The binder covers a patch of uracil-DNA glycosylase from Bacillota made up of an exposed strand edge, the loops and short helical stretch beside it, and an arginine from a nearby helix. This enzyme removes uracil from DNA.

Target sequence: MNQDFSPVIWPEEKVPEQATNCQKCELHCQRSRIIWGEGNPKAPILVLLDNPGAREDKSGIEFVCGTRQTLQRAVFETGLQMKDLYVTYVLKCRPLRRYDKETARSACLEYLVEQIDRQKPMFVFCLGNIAAQWFFGEKDAEVKNLRGAWHSVRGYTTTTTYHPLAVRRRPNLYSTFLCDWKMLAERYFKEIH

Starting minibinder, 63 residues long: MDEEKLKRLREYLKKKGKNYDGYAALKDGKVVAITIKKKPPNLEEFIAFAKKQFGEDIEIVKL

Predicted structure:
Amino acid sequence: MNQDFSPVIWPEEKVPEQATNCQKCELHCQRSRIIWGEGNPKAPILVLLDNPGAREDKSGIEFVCGTRQTLQRAVFETGLQMKDLYVTYVLKCRPLRRYDKETARSACLEYLVEQIDRQKPMFVFCLGNIAAQWFFGEKDAEVKNLRGAWHSVRGYTTTTTYHPLAVRRRPNLYSTFLCDWKMLAERYFKEIH
Amino acid sequence: MDEEKLKRLREYLKKKGKNYDGYAALKDGKVVAITIKKKPPNLEEFIAFAKKQFGEDIEIVKL
């Protein structure tokens, strides 16, 4: 059976004017650009990651990064579509060097709160321990303990799974990763019927 | 019953300490919702959440 698919670069949401020149944390000295989020900003599902990774966008040529490939493979295999999803980050800037993680994440969390309040998602899906820790407000939260079930977090129906890069490093996690995506998709599809 | 998941959740709750309490909601023997929060948790709110998501035929188990 052929399981190939071609991941695509989803449209990025424009950085709001009030955040365009953000200097709230030291990552403003490290970033190449601020990355607000991608997909459908009005989507019913918010997908939350820790921070942007490296992204390459060549004119007329799509270039696949590991996170996008693994994430979009699960999206395809579950029948979800880009219109159902908005992907964003705890940090809007990619770190390149050491930084004070708590200070940066605390400062940047205000943007995430604003994004969620505007989107009003039906579901929040945290990918990886860092995203889960910051969204749940629990510094010792672990995906392995919280996945596979639903939670009420900040008033949102929330679940979690492994970070796509962790799945790439440990491919035996893909079946669990896909199972968690299936749980979300089945719940979402039931809700819109 | 989802005994292995409940065992892992109880171990996780022990790691968080005495100030935390936890409940799970089960549907057809499977854990479908979890709350682990500082005491006292809002159990009525969790039960309402779980029933809204999964119907009235859920079982609430203290972790």
């Amino acid at each position: 059976m052929n399981q190939d698919f071609s991941p695509v670069i989803w449209p990025e949401e424009k950085v709001p004017e009030q955040a365009t020149n953000c200097q709230k944390c030291e990552l403003h000295c490290q970033r190449s650009r601020i990355i607000w989020g991608e997909g459908n900003p009005k989507a019913p599902i918010l997908v939350l990651l820790d921070n942007p990774g490296a992204r390459e966008d060549k004119s007329g040529i799509e270039f696949v990064c590991g996170t996008r490939q693994t994430l979009q493979r699960a999206v395809f295999e579950t029948g979800l579509q880009m219109k159902d999803l908005y992907v964003t980050y705890v940090l809007k800037c990619r770190p390149l060097r050491r930084y004070d993680k708590e200070t940066a994440r605390s400062a940047c969390l205000e943007y995430l709160v604003e994004q969620i309040d505007r989107q009003k998602p039906m579901f929040v899906f945290c990918l990886g321990n860092i995203a889960a820790q910051w969204f749940f407000g629990e510094k010792d939260a672990e995906v392995k303990n919280l996945r596979g079930a639903w939670h009420s977090v900040r008033g949102y129906t929330t679940t979690t799974t492994y970070h796509p890069l962790a799945v790439r490093r440990r491919p035996n996690l893909y079946s669990t990763f896909l199972c968690d995506w299936k749980m979300l998709a089945e719940r979402y599809f039931k809700e819109i019927h | 019953m989802d005994e292995e998941k409940l065992k892992r959740l109880r171990e996780y709750l022990k790691k968080k300490g005495k100030n935390y309490d936890g409940y799970a909601a089960l549907k057809d023997g499977k854990v479908v919702a979890i709350t682990i929060k500082k005491k006292p948790p809002n159990l009525e709110e969790f039960i309402a959440f779980a029933k809204k998501q999964f119907g009235e035929d859920i079982e609430i188990v203290k972790l």

At the outset, binder V32 and I34 pair their backbone with that of target W150. The binder's first helix lies by target E138, D140, N145 and R147, while its second covers the strand and reaches R187. Throughout, residues numbered above 100 belong to the target, and all substitutions are in the binder.

All structures and effects on binding described here come from computation, not from measurement. Each step modifies the incumbent, the best design so far.

## Step 1: position 33

What comes of A to V at position 33, where the binder's second strand only grazes target A149 and W150?

Computed binding goes up, and this variant becomes the incumbent. Valine touches the same residues just as lightly. Elsewhere, binder Q53 settles against R187 and F49 loses contact with W150, shifts that do not clearly explain the gain.

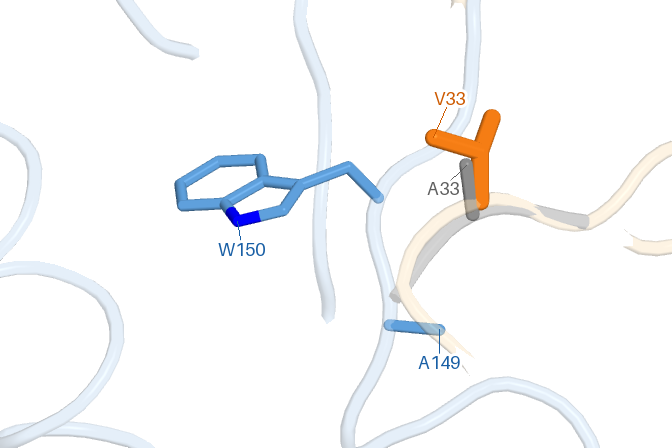
A to V at position 33 beside target A149 and W150, with the old side chain gray, the new one orange and target residues blue. The close-ups each come from a single predicted structure, whose polar contacts are dashed; the text goes by what most predictions agree on, which may be fewer bonds.

## Step 2: position 49

Binder F49, in the second helix, rests against target H151, S152 and T157. What does F to W at position 49 do?

It is predicted to impair binding and is dropped. Tryptophan reaches the same residues, so its larger ring may demand more room without finding anything new to hold.

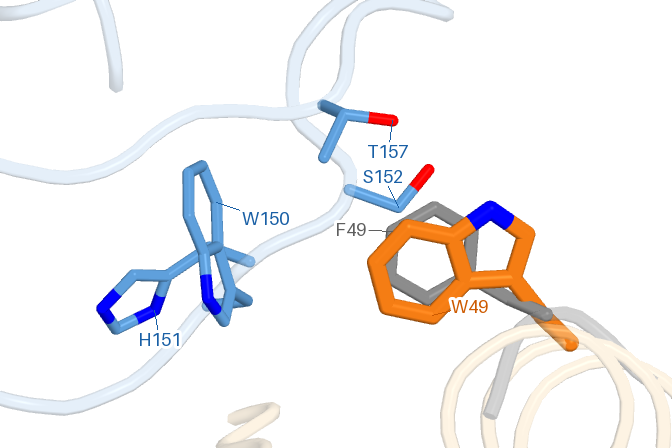
F to W at position 49, with target W150, H151, S152 and T157.

## Step 3: positions 12, 49 and 54

What about Y to L at position 12, F to L at position 49 and F to Q at position 54? Binder Y12 leans on target N145, F49 on H151, S152 and T157, and F54 on W150.

The combination is predicted to be very damaging, so the incumbent stays. No reliable bound arrangement emerges. Removing these aromatic rings probably strips away much of the packing, though their separate shares are unknown.

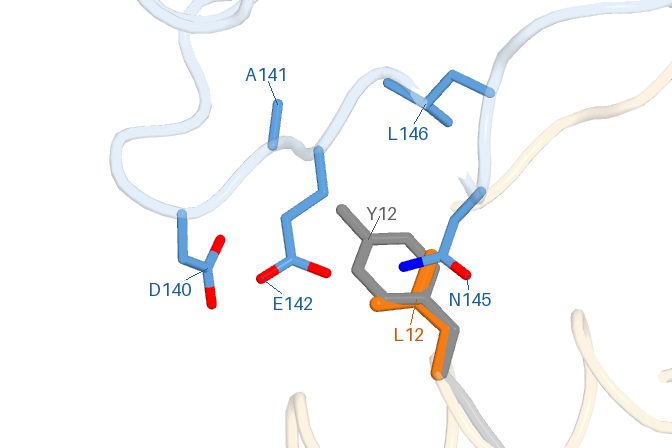
Y to L at position 12, overlaid on the earlier design's pose near target D140, E142 and N145.

## Step 4: positions 37 and 49

How does the design take K to L at position 37 with F to L at position 49? Binder K37 hydrogen bonds to the backbone of target S152, and F49 covers H151, S152 and T157.

Computed binding goes down sharply, and the pair is discarded. The variant cannot be placed on the target with confidence. Leucine offers neither lysine's hydrogen-bonding tip nor phenylalanine's flat face, and either loss could matter.

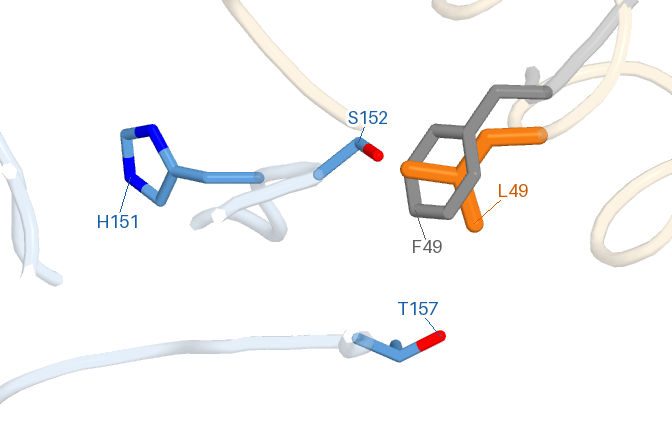
F to L at position 49, laid onto the earlier pose beside target H151, S152 and T157.

## Step 5: positions 32 and 54

Binder V32 pairs with the backbone of target W150, and F54 lies against that same residue. What follows from V to R at position 32 and F to H at position 54?

They are expected to reduce affinity greatly, and neither is kept. The backbone pairing survives, but H54 only brushes W150. Thinner nonpolar cover on the tryptophan is a plausible cause, although the arginine may carry its own cost.

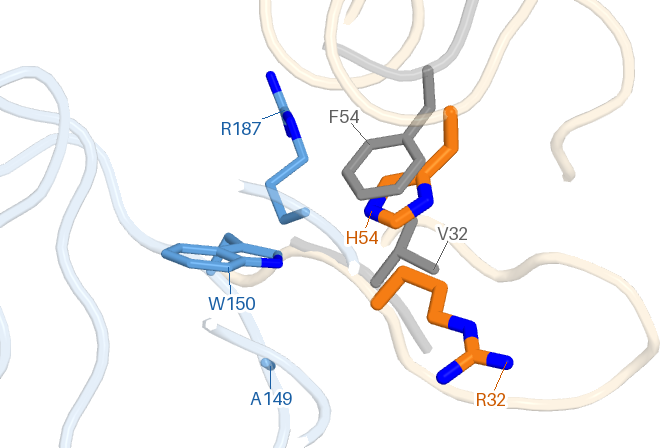
V to R at position 32 and F to H at position 54, with target A149, W150 and R187.

## Step 6: position 53

What is the effect of Q to E at position 53, where glutamine lies along target R187 and hydrogen bonds to it?

The substitution is predicted to be harmful, leaving the incumbent in place. E53 stays against R187, forms a salt bridge with it and hydrogen bonds to T157. These contacts look attractive and do not explain the loss; perhaps they fail to repay the cost of drawing a charge out of water.

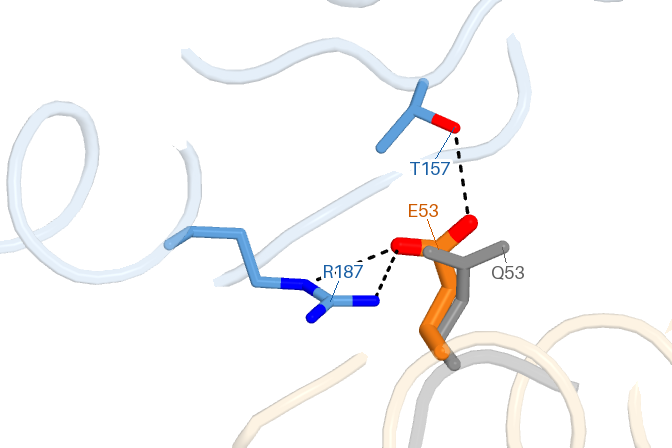
Q to E at position 53, with target T157 and R187.

## Step 7: positions 15 and 49

Binder K15 skims target E142, while F49 sits on H151, S152 and T157. How do K to E at position 15 and F to N at position 49 fare?

Together they are predicted to impair binding severely and are set aside. The bound position becomes uncertain. Small, polar asparagine is probably a poor stand-in for the ring, and glutamate near E142 may add repulsion.

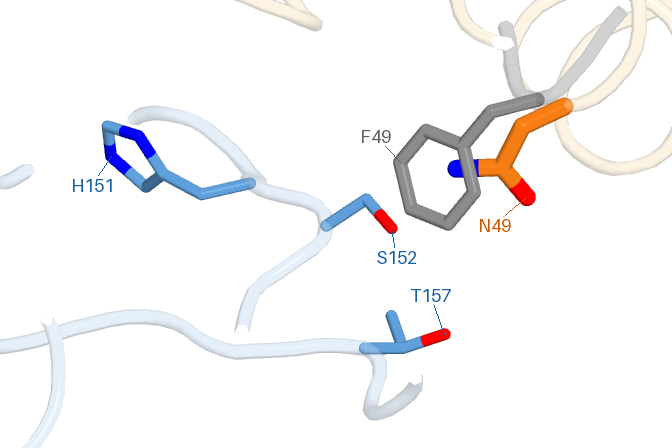
F to N at position 49, superimposed on the earlier pose with target H151, S152 and T157.

## Step 8: position 34

Binder I34 nestles against target A149 and H151, and its backbone hydrogen bonds to W150 and H151. What happens with I to V at position 34?

Computed binding goes down steeply, so isoleucine stays. Valine keeps the pairing with W150 and still touches H151, but loses the A149 contact and the hydrogen bond to H151. A side chain just one carbon smaller apparently underfills this spot.

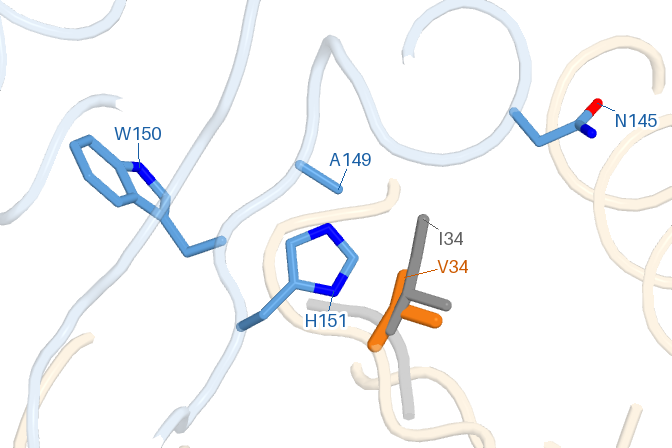
I to V at position 34, with target N145, A149, W150 and H151.

## Step 9: positions 34 and 49

What if I to K at position 34 accompanies F to M at position 49? Both original side chains meet target H151, with I34 also against A149 and F49 against S152 and T157.

This pair is predicted to be highly damaging and goes no further. No trustworthy complex is obtained. Lysine may put a charge where nonpolar packing is needed, and flexible methionine may not replace a rigid ring.

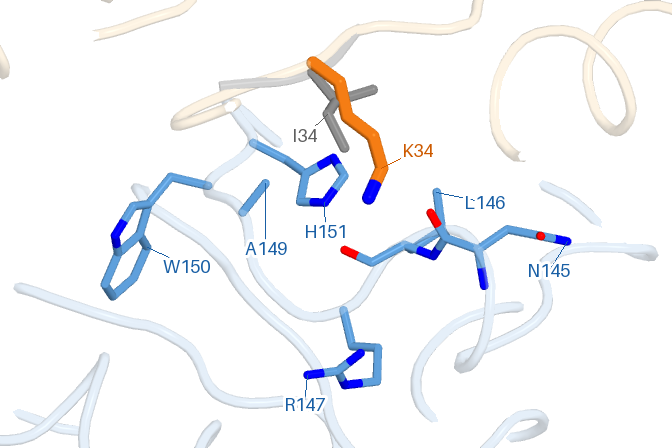
I to K at position 34, laid onto the earlier pose near target L146, A149, W150 and H151.

## Step 10: positions 5, 53 and 56

What results from K to H at position 5, Q to E at position 53 and E to D at position 56? Binder K5 hydrogen bonds to the backbone of target R147, close to its positive charge. Q53 touches and hydrogen bonds to R187, and E56, in a loop, has no lasting target contact.

The set is expected to enhance affinity, and all three enter the incumbent. H5 rests on G148, while E53 forms a salt bridge with R187 and both touches and hydrogen bonds to T157. Binder K16, V33 and F54 gain packing against D140, W150 and R187, respectively. Relief of repulsion at position 5 is a reasonable guess, since E53 alone is unfavorable in step 6, but no single substitution can be credited.

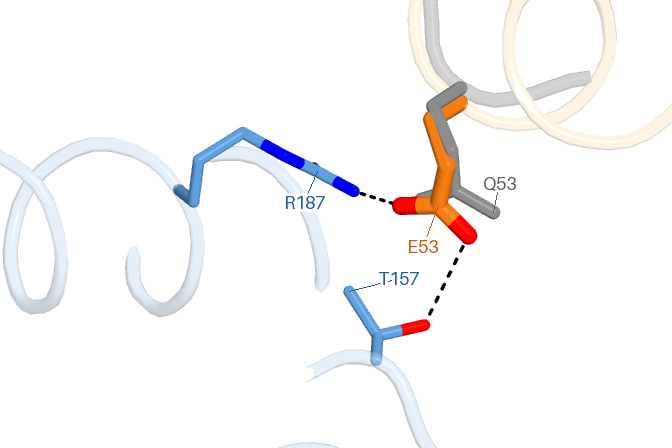
Q to E at position 53, shown beside target T157 and R187.

## Step 11: positions 33 and 41

Binder V33 now lies against target W150, and the loop residue P41 has no regular partner on the target. Where do V to A at position 33 and P to V at position 41 lead?

They are predicted to be advantageous, and both are carried forward. A33 only grazes A149 and W150, while binder F49 regains W150. Alanine may leave room for that ring, but valine is preferred in step 1, so the gain could depend on the changed surroundings or come from the loop substitution.

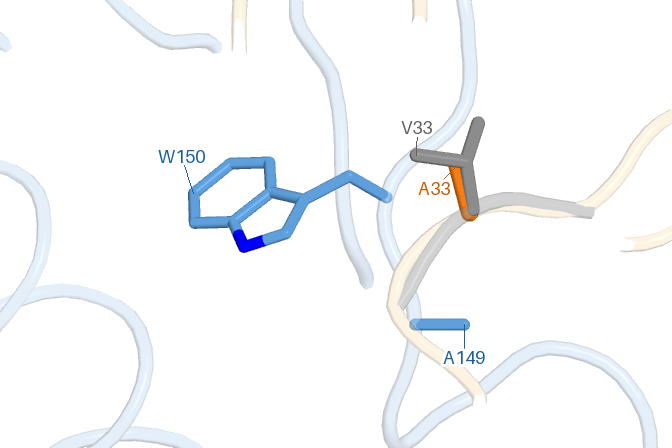
V to A at position 33, with target A149 and W150.

## Step 12: positions 16 and 33

How about K to E at position 16 with A to V at position 33? Binder K16 forms salt bridges with target E138 and D140, and A33 lightly touches A149 and W150.

Computed binding goes down a long way, and the incumbent holds. E16 loses the bridges and puts a negative charge near D140. V33 makes only light contact, and binder F49 leaves W150. New contacts, including a salt bridge from binder K38 to D140, do not compensate. Charge reversal is the likelier culprit, given valine's showing in step 1.

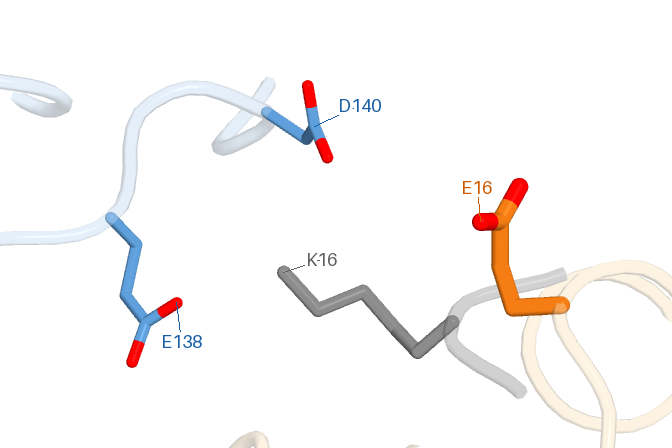
K to E at position 16, with target E138 and D140.

## Step 13: positions 34 and 49

Binder I34 now fits against target L146, A149 and H151, and F49 spans W150, H151, S152 and T157. What do I to H at position 34 and F to S at position 49 bring?

They are expected to reduce affinity drastically and are not adopted. It is unclear where this variant would sit. Making both central side chains more polar probably undoes the interface's nonpolar core.

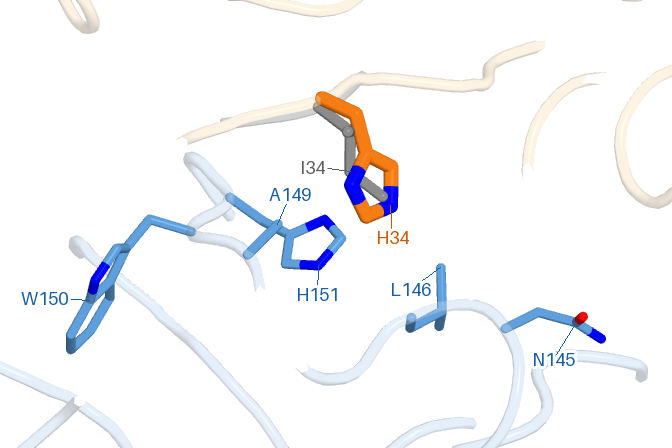
I to H at position 34, overlaid on the earlier pose with target L146, A149, W150 and H151.

## Step 14: positions 34 and 53

What is the effect of I to L at position 34 plus E to Q at position 53? The isoleucine contacts target L146, A149 and H151, while the glutamate engages T157 and forms a salt bridge with R187.

The pair is predicted to be very harmful, so the incumbent is unchanged. L34 keeps the strand pairing and H151 but loses L146 and A149. Q53 hydrogen bonds to R187, giving up the salt bridge and T157. Leucine's different branching may fit poorly, echoing step 8, though position 53 could contribute.

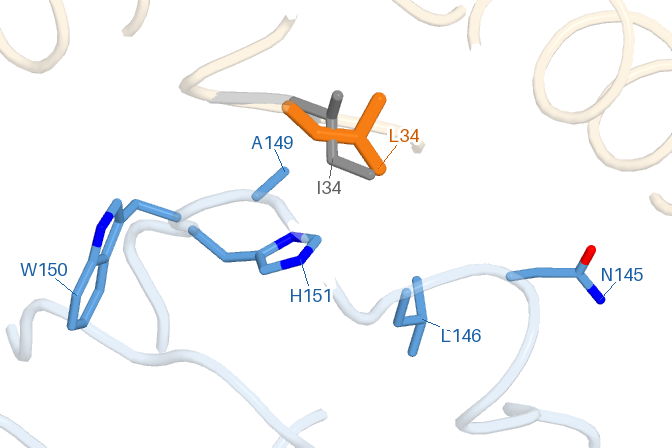
I to L at position 34, with target L146, A149, W150 and H151.

## Step 15: position 33

Binder A33 makes only glancing contact with target A149 and W150. What does A to W at position 33 change?

It is predicted to impair binding badly, and alanine remains. The new ring lies across W150, H151, S152 and T157, while binder F49 loses W150, H151 and T157. Tryptophan seems to displace a better-fitting neighbor, a cost that new hydrogen bonds from binder H5 and R8 to the target backbone do not offset.

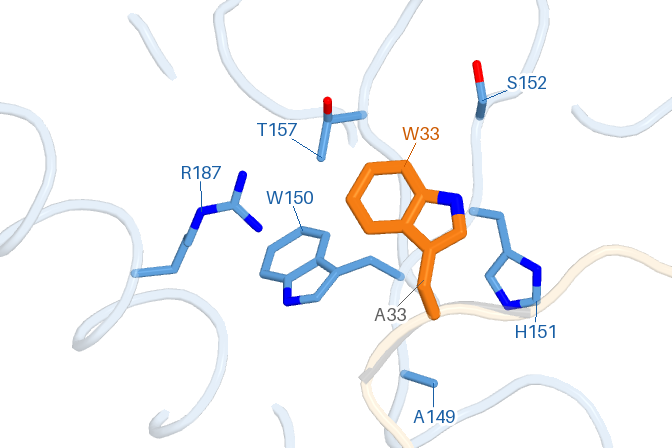
A to W at position 33, with target W150, H151, S152 and T157.

## Step 16: position 33

And A to T at position 33, replacing the same alanine at the fringe of target A149 and W150?

Computed binding goes down markedly, and threonine is not retained. It presses against W150, which alone does not explain the drop. Because similarly shaped valine is accepted in step 1, the hydroxyl may be the problem, though the surrounding design differs.

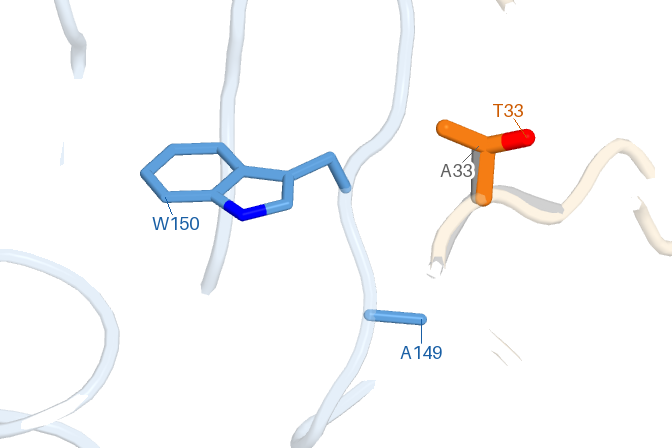
A to T at position 33, with target A149 and W150.

## Step 17: position 5

What happens with H to R at position 5, where histidine rests on target G148?

The substitution is expected to reduce affinity, so histidine stays. Arginine keeps the G148 contact and hydrogen bonds to the backbone of R147 and G148. Binder I34 gains a hydrogen bond to H151, while K16 loses its packing against D140. Restoring a positive charge near R147 may outweigh the added bonds, although no direct charge conflict appears.

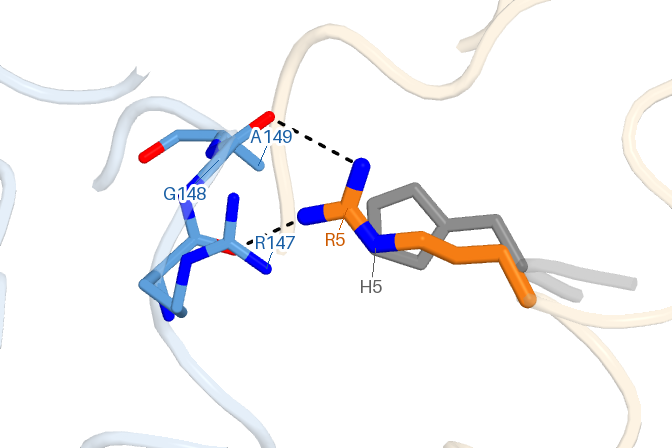
H to R at position 5, with target R147, G148 and A149.

## The resulting design

The best design overall is the incumbent from step 11, which is predicted to improve binding greatly over the start. It carries K to H at position 5, P to V at position 41, Q to E at position 53 and E to D at position 56.

Final sequence: MDEEHLKRLREYLKKKGKNYDGYAALKDGKVVAITIKKKPVNLEEFIAFAKKEFGDDIEIVKL

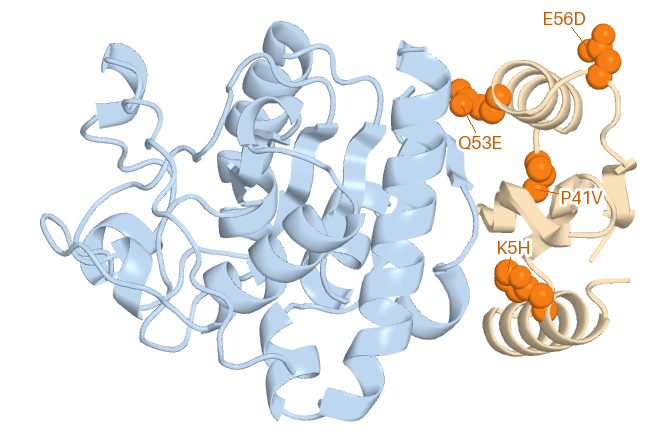
The whole final complex, with the target pale blue, the binder pale orange and side chains that differ from the start as orange spheres.

## What does this target want from a binder?

The predictions favor a strand that pairs with target W150 through binder positions 32 and 34, surrounded by closely fitted nonpolar side chains. Isoleucine suits position 34, against L146, A149 and H151. Phenylalanine suits position 49, across W150, H151, S152 and T157. Aromatic Y12 on N145, aromatic F54 on W150 and positive K16 beside E138 and D140 also appear worth keeping, although they are changed only alongside other positions.

At the edges, the favored design has histidine at position 5 against G148 and glutamate at position 53 by T157 and R187, with the glutamate supported only in combination. Position 33 does best small and nonpolar, as alanine or, in some settings, valine.

The predictions argue against shortening I34, crowding F49, putting polar side chains in the central patch and facing the target's acidic loop with a negative charge. An added hydrogen bond or salt bridge does not by itself ensure better computed binding.